The target was a DNA-binding domain-containing protein from Lactobacillus delbrueckii, or possibly one domain of it. Its site comprised helices and adjoining loops, where hydrophobic side chains lay among polar and charged ones.

Target sequence: MRVISELSGSLNNPYGRQQTTHHQQIDHVTDTLRFLGIASEKGYDDIMKIIRLMVDKDMSFDQIDLEESFGISSREKKVIYQRIRRTLHIGIVNLATMCIDYPDNEMLLDYANNLFEYQNIHVEMQHQNDKELERGQISLQHFLTASFRKATGSSGTATMSSGKELSACSTIG

Starting minibinder, 63 residues: MSREELEKELERLRERADWYMYLAEALERKGNERFDDFYAYLMRKLRGVEERMEEVERRLRRR

Predicted complex (target, then binder):
Amino acid sequence: MRVISELSGSLNNPYGRQQTTHHQQIDHVTDTLRFLGIASEKGYDDIMKIIRLMVDKDMSFDQIDLEESFGISSREKKVIYQRIRRTLHIGIVNLATMCIDYPDNEMLLDYANNLFEYQNIHVEMQHQNDKELERGQISLQHFLTASFRKATGSSGTATMSSGKELSACSTIG
Amino acid sequence: MSREELEKELERLRERADWYMYLAEALERKGNERFDDFYAYLMRKLRGVEERMEEVERRLRRR
Repeated sequence: MRVISELSGSLNNPYGRQQTTHHQQIDHVTDTLRFLGIASEKGYDDIMKIIRLMVDKDMSFDQIDLEESFGISSREKKVIYQRIRRTLHIGIVNLATMCIDYPDNEMLLDYANNLFEYQNIHVEMQHQNDKELERGQISLQHFLTASFRKATGSSGTATMSSGKELSACSTIG
Repeated sequence: MSREELEKELERLRERADWYMYLAEALERKGNERFDDFYAYLMRKLRGVEERMEEVERRLRRR
């Protein structure tokens, strides 16, 4: 199984940039979660269920109504989100530990920048050196949105860039 | 540590060993020399986990 996604498209479309298939998109997210060392954690299945829904519906996370889509209560949704947050915290811890042990690794920095904001990885690294300091933070919306966009490639980038100017809130959180 | 705590630690260590092994195998398939140092790092981490697993197994046999 690949640690880093090497595929960006299909060879079947001669007229433009190829879209990855739903299967390839799911595999890309799976590879991401395996790289973070969280494939065996309890929230893995929760993350994958949400990602599959996003891929199947071609929807970003902020467009998803989990209660309606999964037929669950607000309380059940909160439990799912807490489980996901605990799982992603393990991923940030794993990434931060590797960044401490092997600084300036391009692969590690790419994961930190694309899936999390590097500042949060850096804060977690500082916490590992001094447990009295704050822990790195997790945004479920940022992680799920970034994972989905990374898995789908740049299919919506041109449209988004034409109508949006950058601000301090360019990262979804 | 209690026996239950040692058993949970061993399970966690097995999962961590599997993770380092997965990463190392993925880098090996790429064959890119620029990742040789990262591969070596992962193998050192794997060895450390395996040594800790042996230590935990010894403590479980004594309990």

None of these binders was made or assayed, and all structures and binding effects were computed.

On the binder's first helix, Trp19, Tyr22 and Leu23 met the target stretch from Arg34 to Gly37. On its second, Phe38, Tyr41 and Lys45 engaged the region around target Asp101 and Tyr102. Each candidate was built from the parent sequence, the best design up to that point.

## Candidate 1

Here W19Q+M43A+K45Q sharply lowered predicted binding, and no reliable complex emerged. Binder Trp19 had hydrogen-bonded to the backbone of target Arg34 and Phe35, while binder Lys45 had formed a salt bridge with target Asp101. Glutamine offers neither a broad ring nor a charge, so either loss could have mattered. Binder Met43 had made no lasting contact.

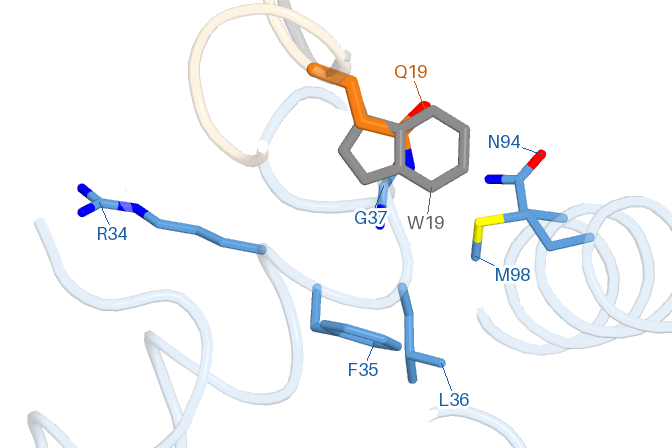
W19Q overlaid on the parent pose, with the old side chain gray, the new one orange, and target residues including Phe35, Asn94 and Met98 blue. Each close-up shows one of several predicted models, with close polar atoms joined by dashes; the description keeps to bonds found in a majority of the models.

## Candidate 2

In silico, R29A+F38A+K45I greatly reduced affinity for the target and left the binder's placement uncertain. Binder Phe38 had rested against target Tyr102 and Leu108, a surface alanine is probably too small to cover, and isoleucine at position 45 could not pair with target Asp101. Binder Arg29 had lacked a steady target partner. The individual effects were not separated.

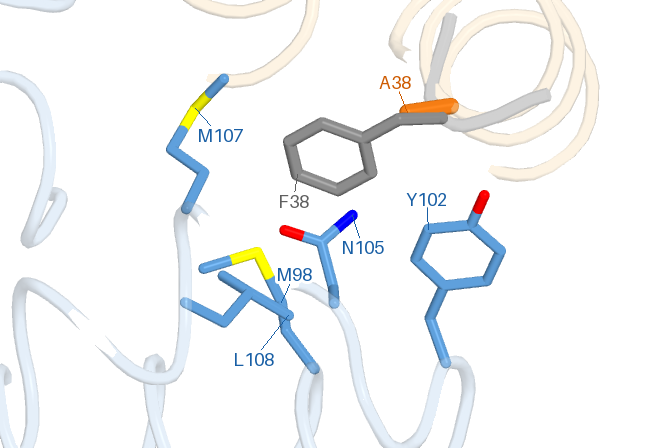
F38A overlaid on the parent pose, near target Tyr102, Asn105 and Leu108.

## Candidate 3

Predicted affinity after W19M was much reduced, with no dependable binding mode. Besides its hydrogen bonds, the binder's tryptophan had covered target Leu36, Gly37, Asn94 and Met98. In this parent sequence, a slimmer hydrophobic side chain without the indole NH apparently could not substitute for it.

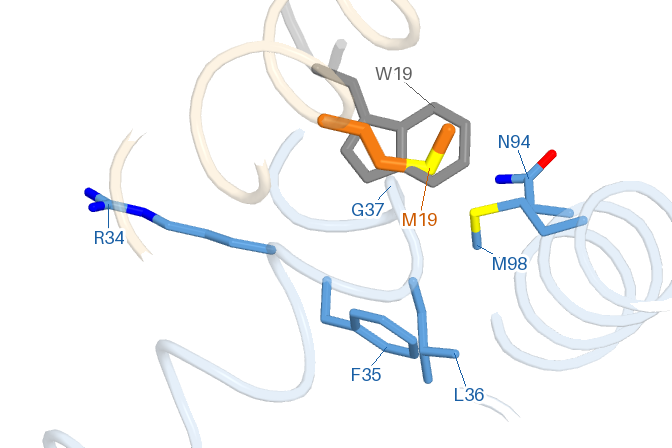
W19M beside target Arg34 to Gly37, Asn94 and Met98.

## Candidate 4

After L23H, the binder was expected to bind far more loosely, and it could not be placed with confidence. Binder Leu23 had lain against target Phe35. A polar imidazole was presumably a poor replacement for an aliphatic group at this hydrophobic spot.

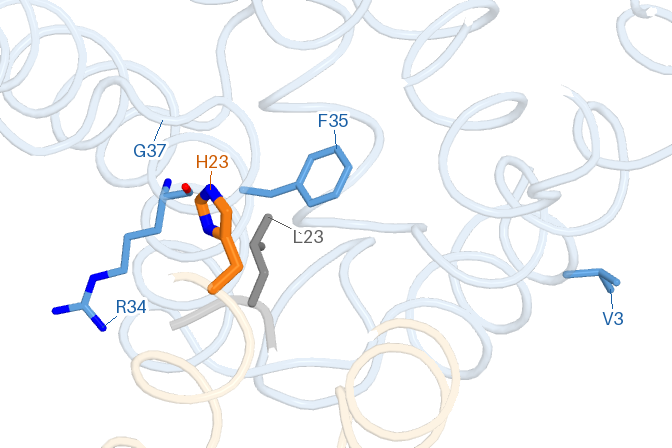
L23H near target Arg34, Phe35 and Gly37.

## Candidate 5

Here E15G+W19M+E54A raised predicted binding, and this candidate became the parent sequence. The binder shifted, with Met19 lying against target Phe35, Leu36, Gly37, Asn94 and Met98 without tryptophan's hydrogen bonds. Binder Glu15 had touched target Ser40 and sat near the like charge of Glu41, whereas glycine only grazed target Gly37 and Ser40. Position 54 remained outside the interface.

Binder Glu11 gained a backbone hydrogen bond with target Ser40, and binder Arg12 gained a salt bridge with target Glu41 and contact with Ile90. The binder's own Phe35 lost touch with target Met107. Since W19M alone had been harmful, its context evidently mattered. Removing bulk and charge at position 15 may have let the helix settle where methionine fitted.

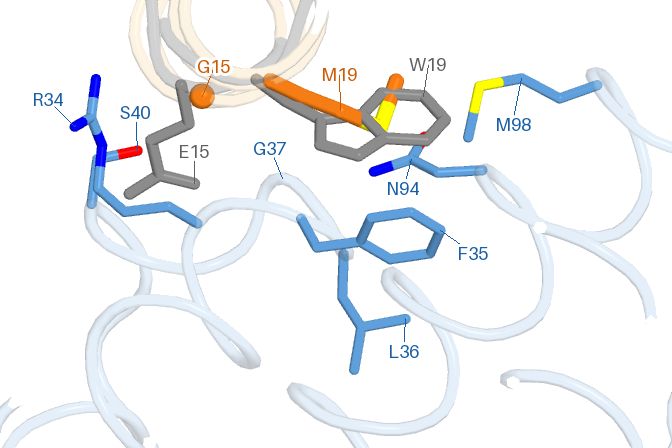
W19M and E15G near target Phe35, Gly37, Ser40 and Met98, with the old binder overlaid on the new pose.

## Candidate 6

In silico, E11R raised affinity for the target, and it was carried forward. Binder residue 11 exchanged its backbone hydrogen bond with target Ser40 for packing against target Lys42, despite their like charges. Binder Arg12 also lost its salt bridge with target Glu41. These contacts did not readily explain the gain.

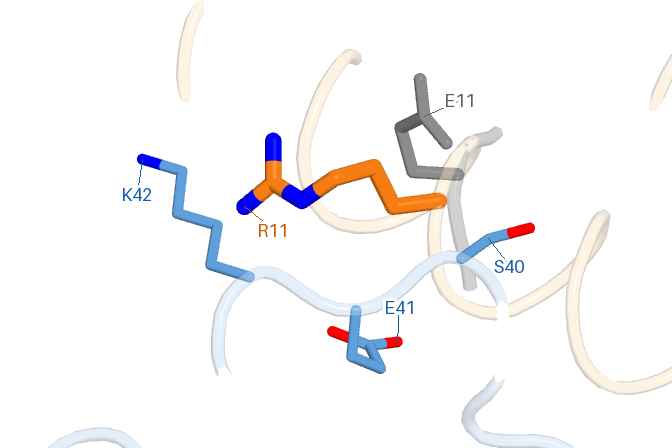
E11R beside target Ser40, Glu41 and Lys42.

## Candidate 7

Computed affinity after M19I+L23F+F38Y fell steeply, and no convincing pose remained. Binder Met19 and Leu23 had shared target Phe35 and Met98, while binder Phe38 had met target Tyr102, Asn105 and Leu108. The mutations largely preserved hydrophobicity but added a branch, a ring and a hydroxyl, suggesting a mismatch of shape at one or more positions.

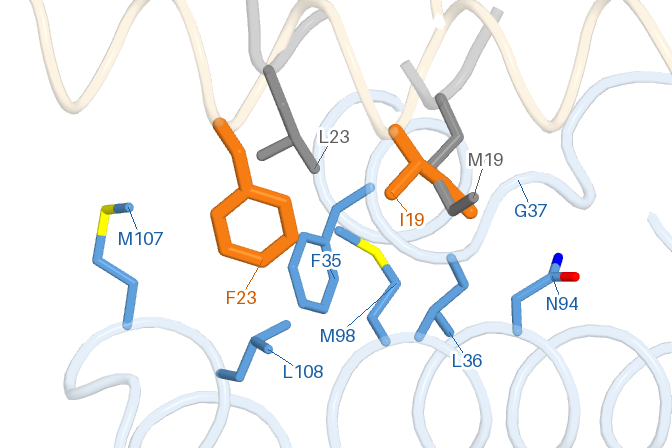
M19I and L23F among target Phe35, Asn94, Met98 and Met107.

## Candidate 8

After D18S+Y22L+K45F, the binder was predicted to hold much more weakly, without a well-defined orientation. The mutations removed the charges that had paired binder Asp18 with target Arg34 and binder Lys45 with target Asp101. They also removed the ring of binder Tyr22, which had covered target Asp31, Arg34 and Phe35. Any of these losses might have contributed.

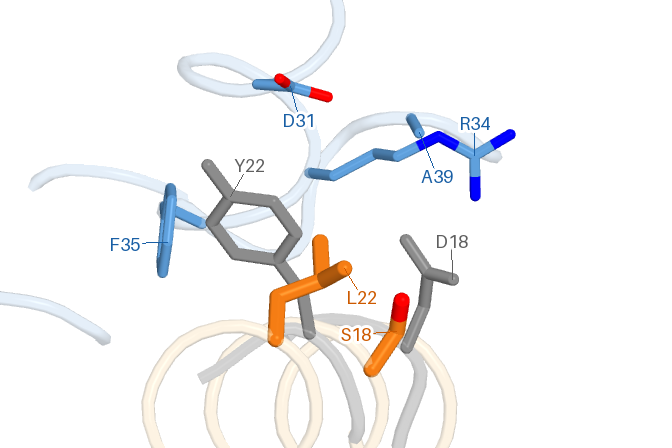
Y22L and D18S beside target Asp31, Arg34 and Phe35.

## Candidate 9

Here D18S+Y22D+Y41Q greatly lowered modelled binding and left the complex unresolved. Serine again could not form the salt bridge with target Arg34, and aspartate at binder position 22 may have been repelled by target Asp31. Binder Tyr41 had hydrogen-bonded to target Asp101 and leaned on Met98 and Tyr102, a dual role probably beyond glutamine.

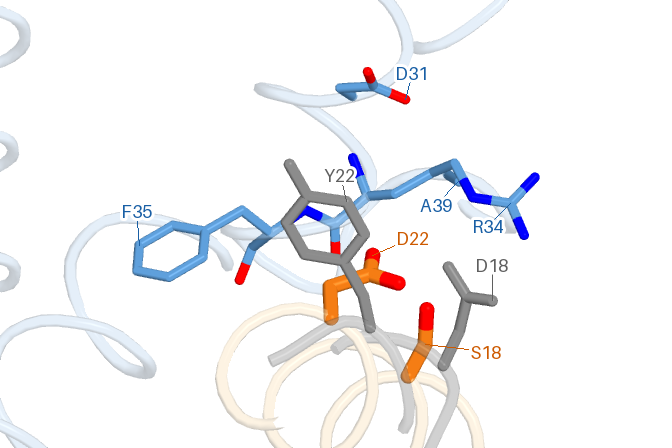
Y22D and D18S near target Asp31, Arg34 and Phe35.

## Candidate 10

In silico, Y22G+L23K+E25S strongly reduced affinity. Glycine at binder position 22 merely brushed target Arg34, giving up tyrosine's broad coverage, and Ser25 lost a marginal contact with the same residue. Binder Lys23 still reached target Phe35 and Met107 but no longer Met98. Lost packing and a charge in nonpolar surroundings plausibly outweighed new bonds from binder Arg11 to target Ser40 and Glu41.

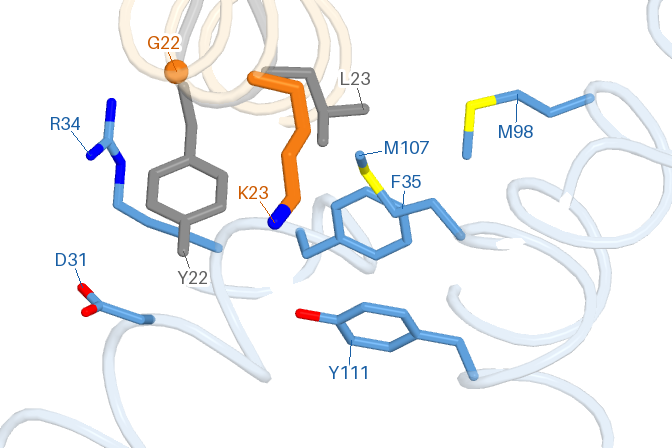
L23K and Y22G with target Arg34, Phe35, Met98 and Met107.

## Candidate 11

Predicted affinity after R12H+R14I+Y22F improved, and all three mutations entered the parent sequence. Binder Phe22 kept tyrosine's contacts, suggesting that the hydroxyl was dispensable. Binder His12 hydrogen-bonded to target Glu41 and touched Ile90, much as arginine had. Binder Ile14 sat more fully against target Ser40, and binder Arg11 gained contacts with target Ser40 and Glu41, although binder Arg16 lost its hydrogen bond to target Asn94. No single mutation could be credited.

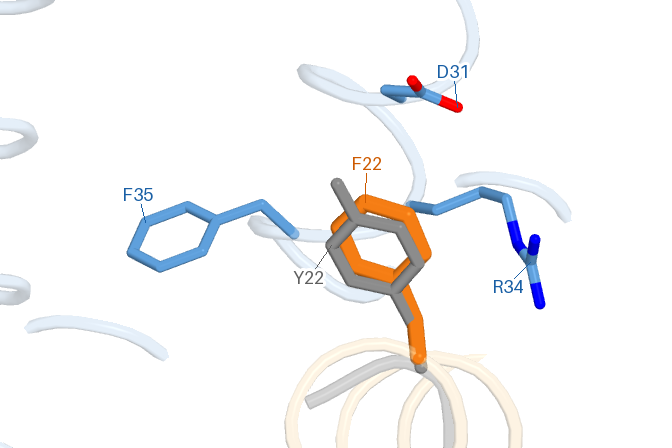
Y22F beside target Asp31, Arg34 and Phe35.

## Candidate 12

After F22Y+L23R+L42Y, the binder was expected to bind far more loosely. Its restored Tyr22 kept the same partners, Arg23 added a hydrogen bond to the backbone of target Phe35, and Tyr42 made fuller contact with target Met98. However, binder Phe38 parted from target Leu108. The cost of burying arginine beside target Phe35 and Met98 may have exceeded the value of the new contacts.

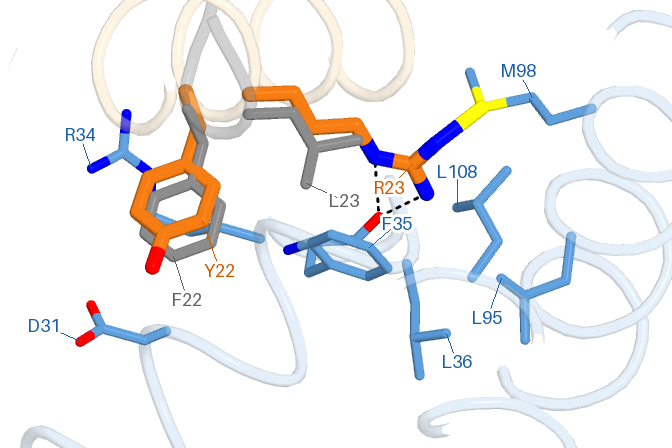
F22Y and L23R near target Asp31, Arg34, Phe35 and Met98.

## Candidate 13

Here F22P severely lowered predicted binding. Where the binder's ring had spanned target Asp31, Arg34 and Phe35, proline scarcely reached Arg34. Binder Leu23 also lost target Met98, and binder Arg11 lost packing with target Ser40 and Glu41. Proline lacks a backbone NH and may have disturbed the helix as well.

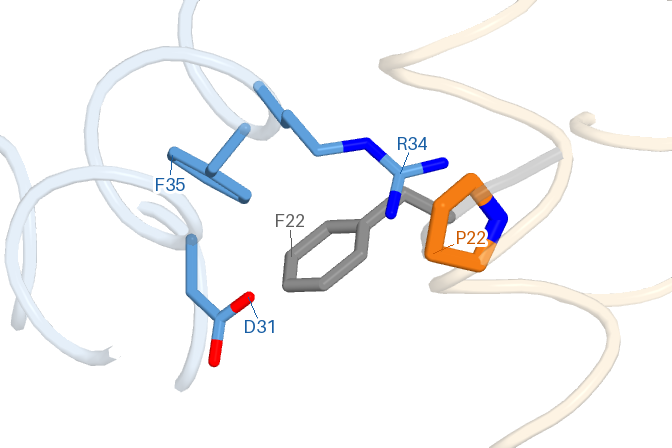
F22P beside target Asp31, Arg34 and Phe35.

## Candidate 14

In silico, M19Q+F22K+Y41H greatly lowered affinity, yielding no trustworthy complex. Binder Met19 and Phe22 had both supplied nonpolar surface to target Phe35, and binder Tyr41 had engaged target Asp101 and Tyr102. More polar replacements probably weakened this packing, and the new lysine may have been repelled by target Arg34.

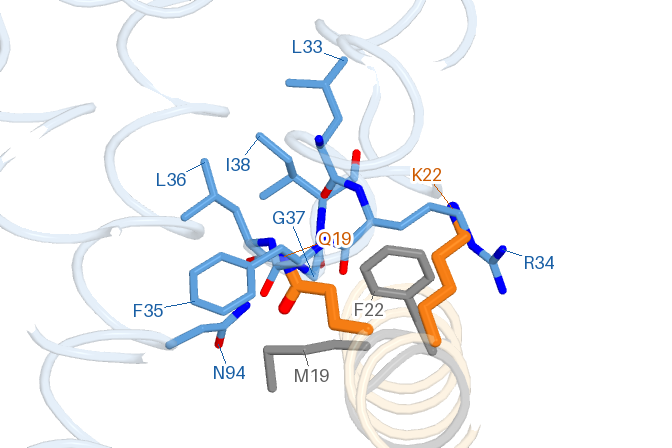
M19Q and F22K overlaid on the parent pose, near target Arg34, Phe35, Gly37 and Asn94.

## Candidate 15

Computed affinity after L23I improved, and the mutation was retained. The binder's isoleucine met target Phe35 and Met98, just as leucine had. Branching nearer the backbone may have given a closer fit, but the contacts alone did not account for the difference.

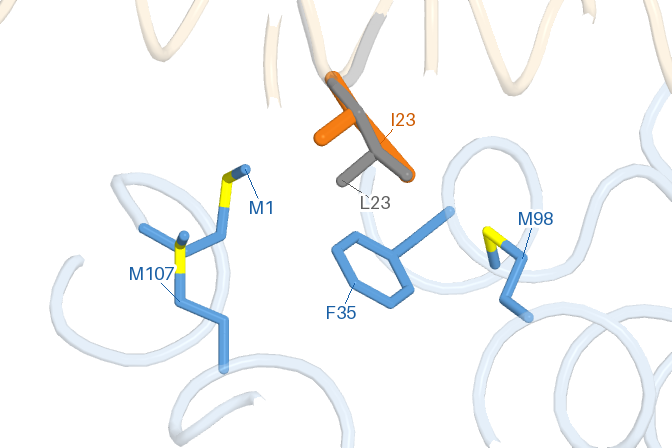
L23I among target Phe35, Met98 and Met107.

## Candidate 16

After E9L, the binder was predicted to bind about as before, so the parent sequence stood. Neither side chain at binder position 9 made a persistent target contact, consistent with a position outside the interface.

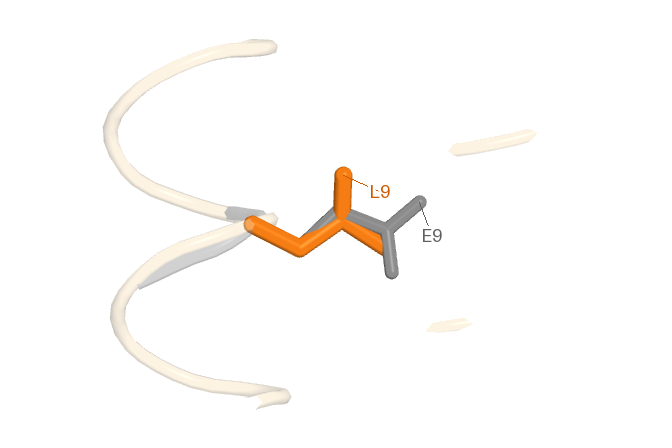
E9L with the old binder overlaid on the new pose and no target residue near enough to show.

## What the predictions favored

The best design was candidate 15, carrying E11R+R12H+R14I+E15G+W19M+Y22F+L23I+E54A. It had a confidently modelled interface and was predicted to bind far better than the starting design.

Final sequence: MSREELEKELRHLIGRADMYMFIAEALERKGNERFDDFYAYLMRKLRGVEERMAEVERRLRRR

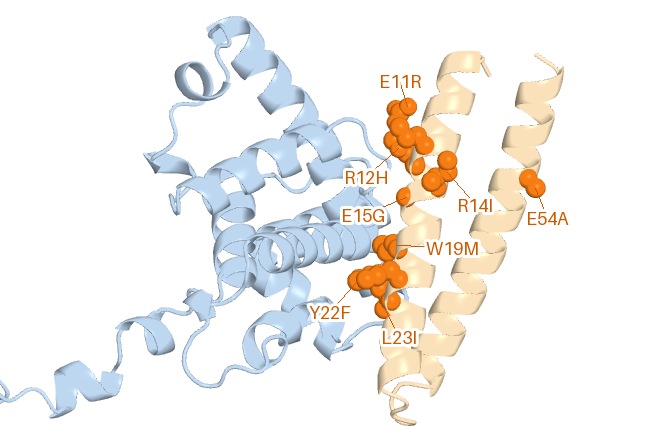
The whole final complex, with the target pale blue, the binder pale orange and side chains that differ from the start as orange spheres.

The predictions favored a fitted hydrophobic patch over target Phe35 and Met98, with an aromatic ring at binder position 22, isoleucine at 23 and methionine at 19. That methionine succeeded only once E15G+E54A accompanied it. Nearby, binder Arg11, His12, Ile14 and the small Gly15 met the target loop around Ser40 and Glu41.

The favored designs also kept aromatic binder Phe38 and Tyr41 against target Tyr102, and salt bridges from binder Asp18, Arg34 and Lys45 to target Arg34, Glu106 and Asp101, respectively, though none of these was varied alone. The clearest things to avoid were histidine at binder position 23 and proline at 22. Combined mutations also argued, less directly, against charge or a large ring at 23, polar or beta-branched residues at 19, and loss of the ring at 22.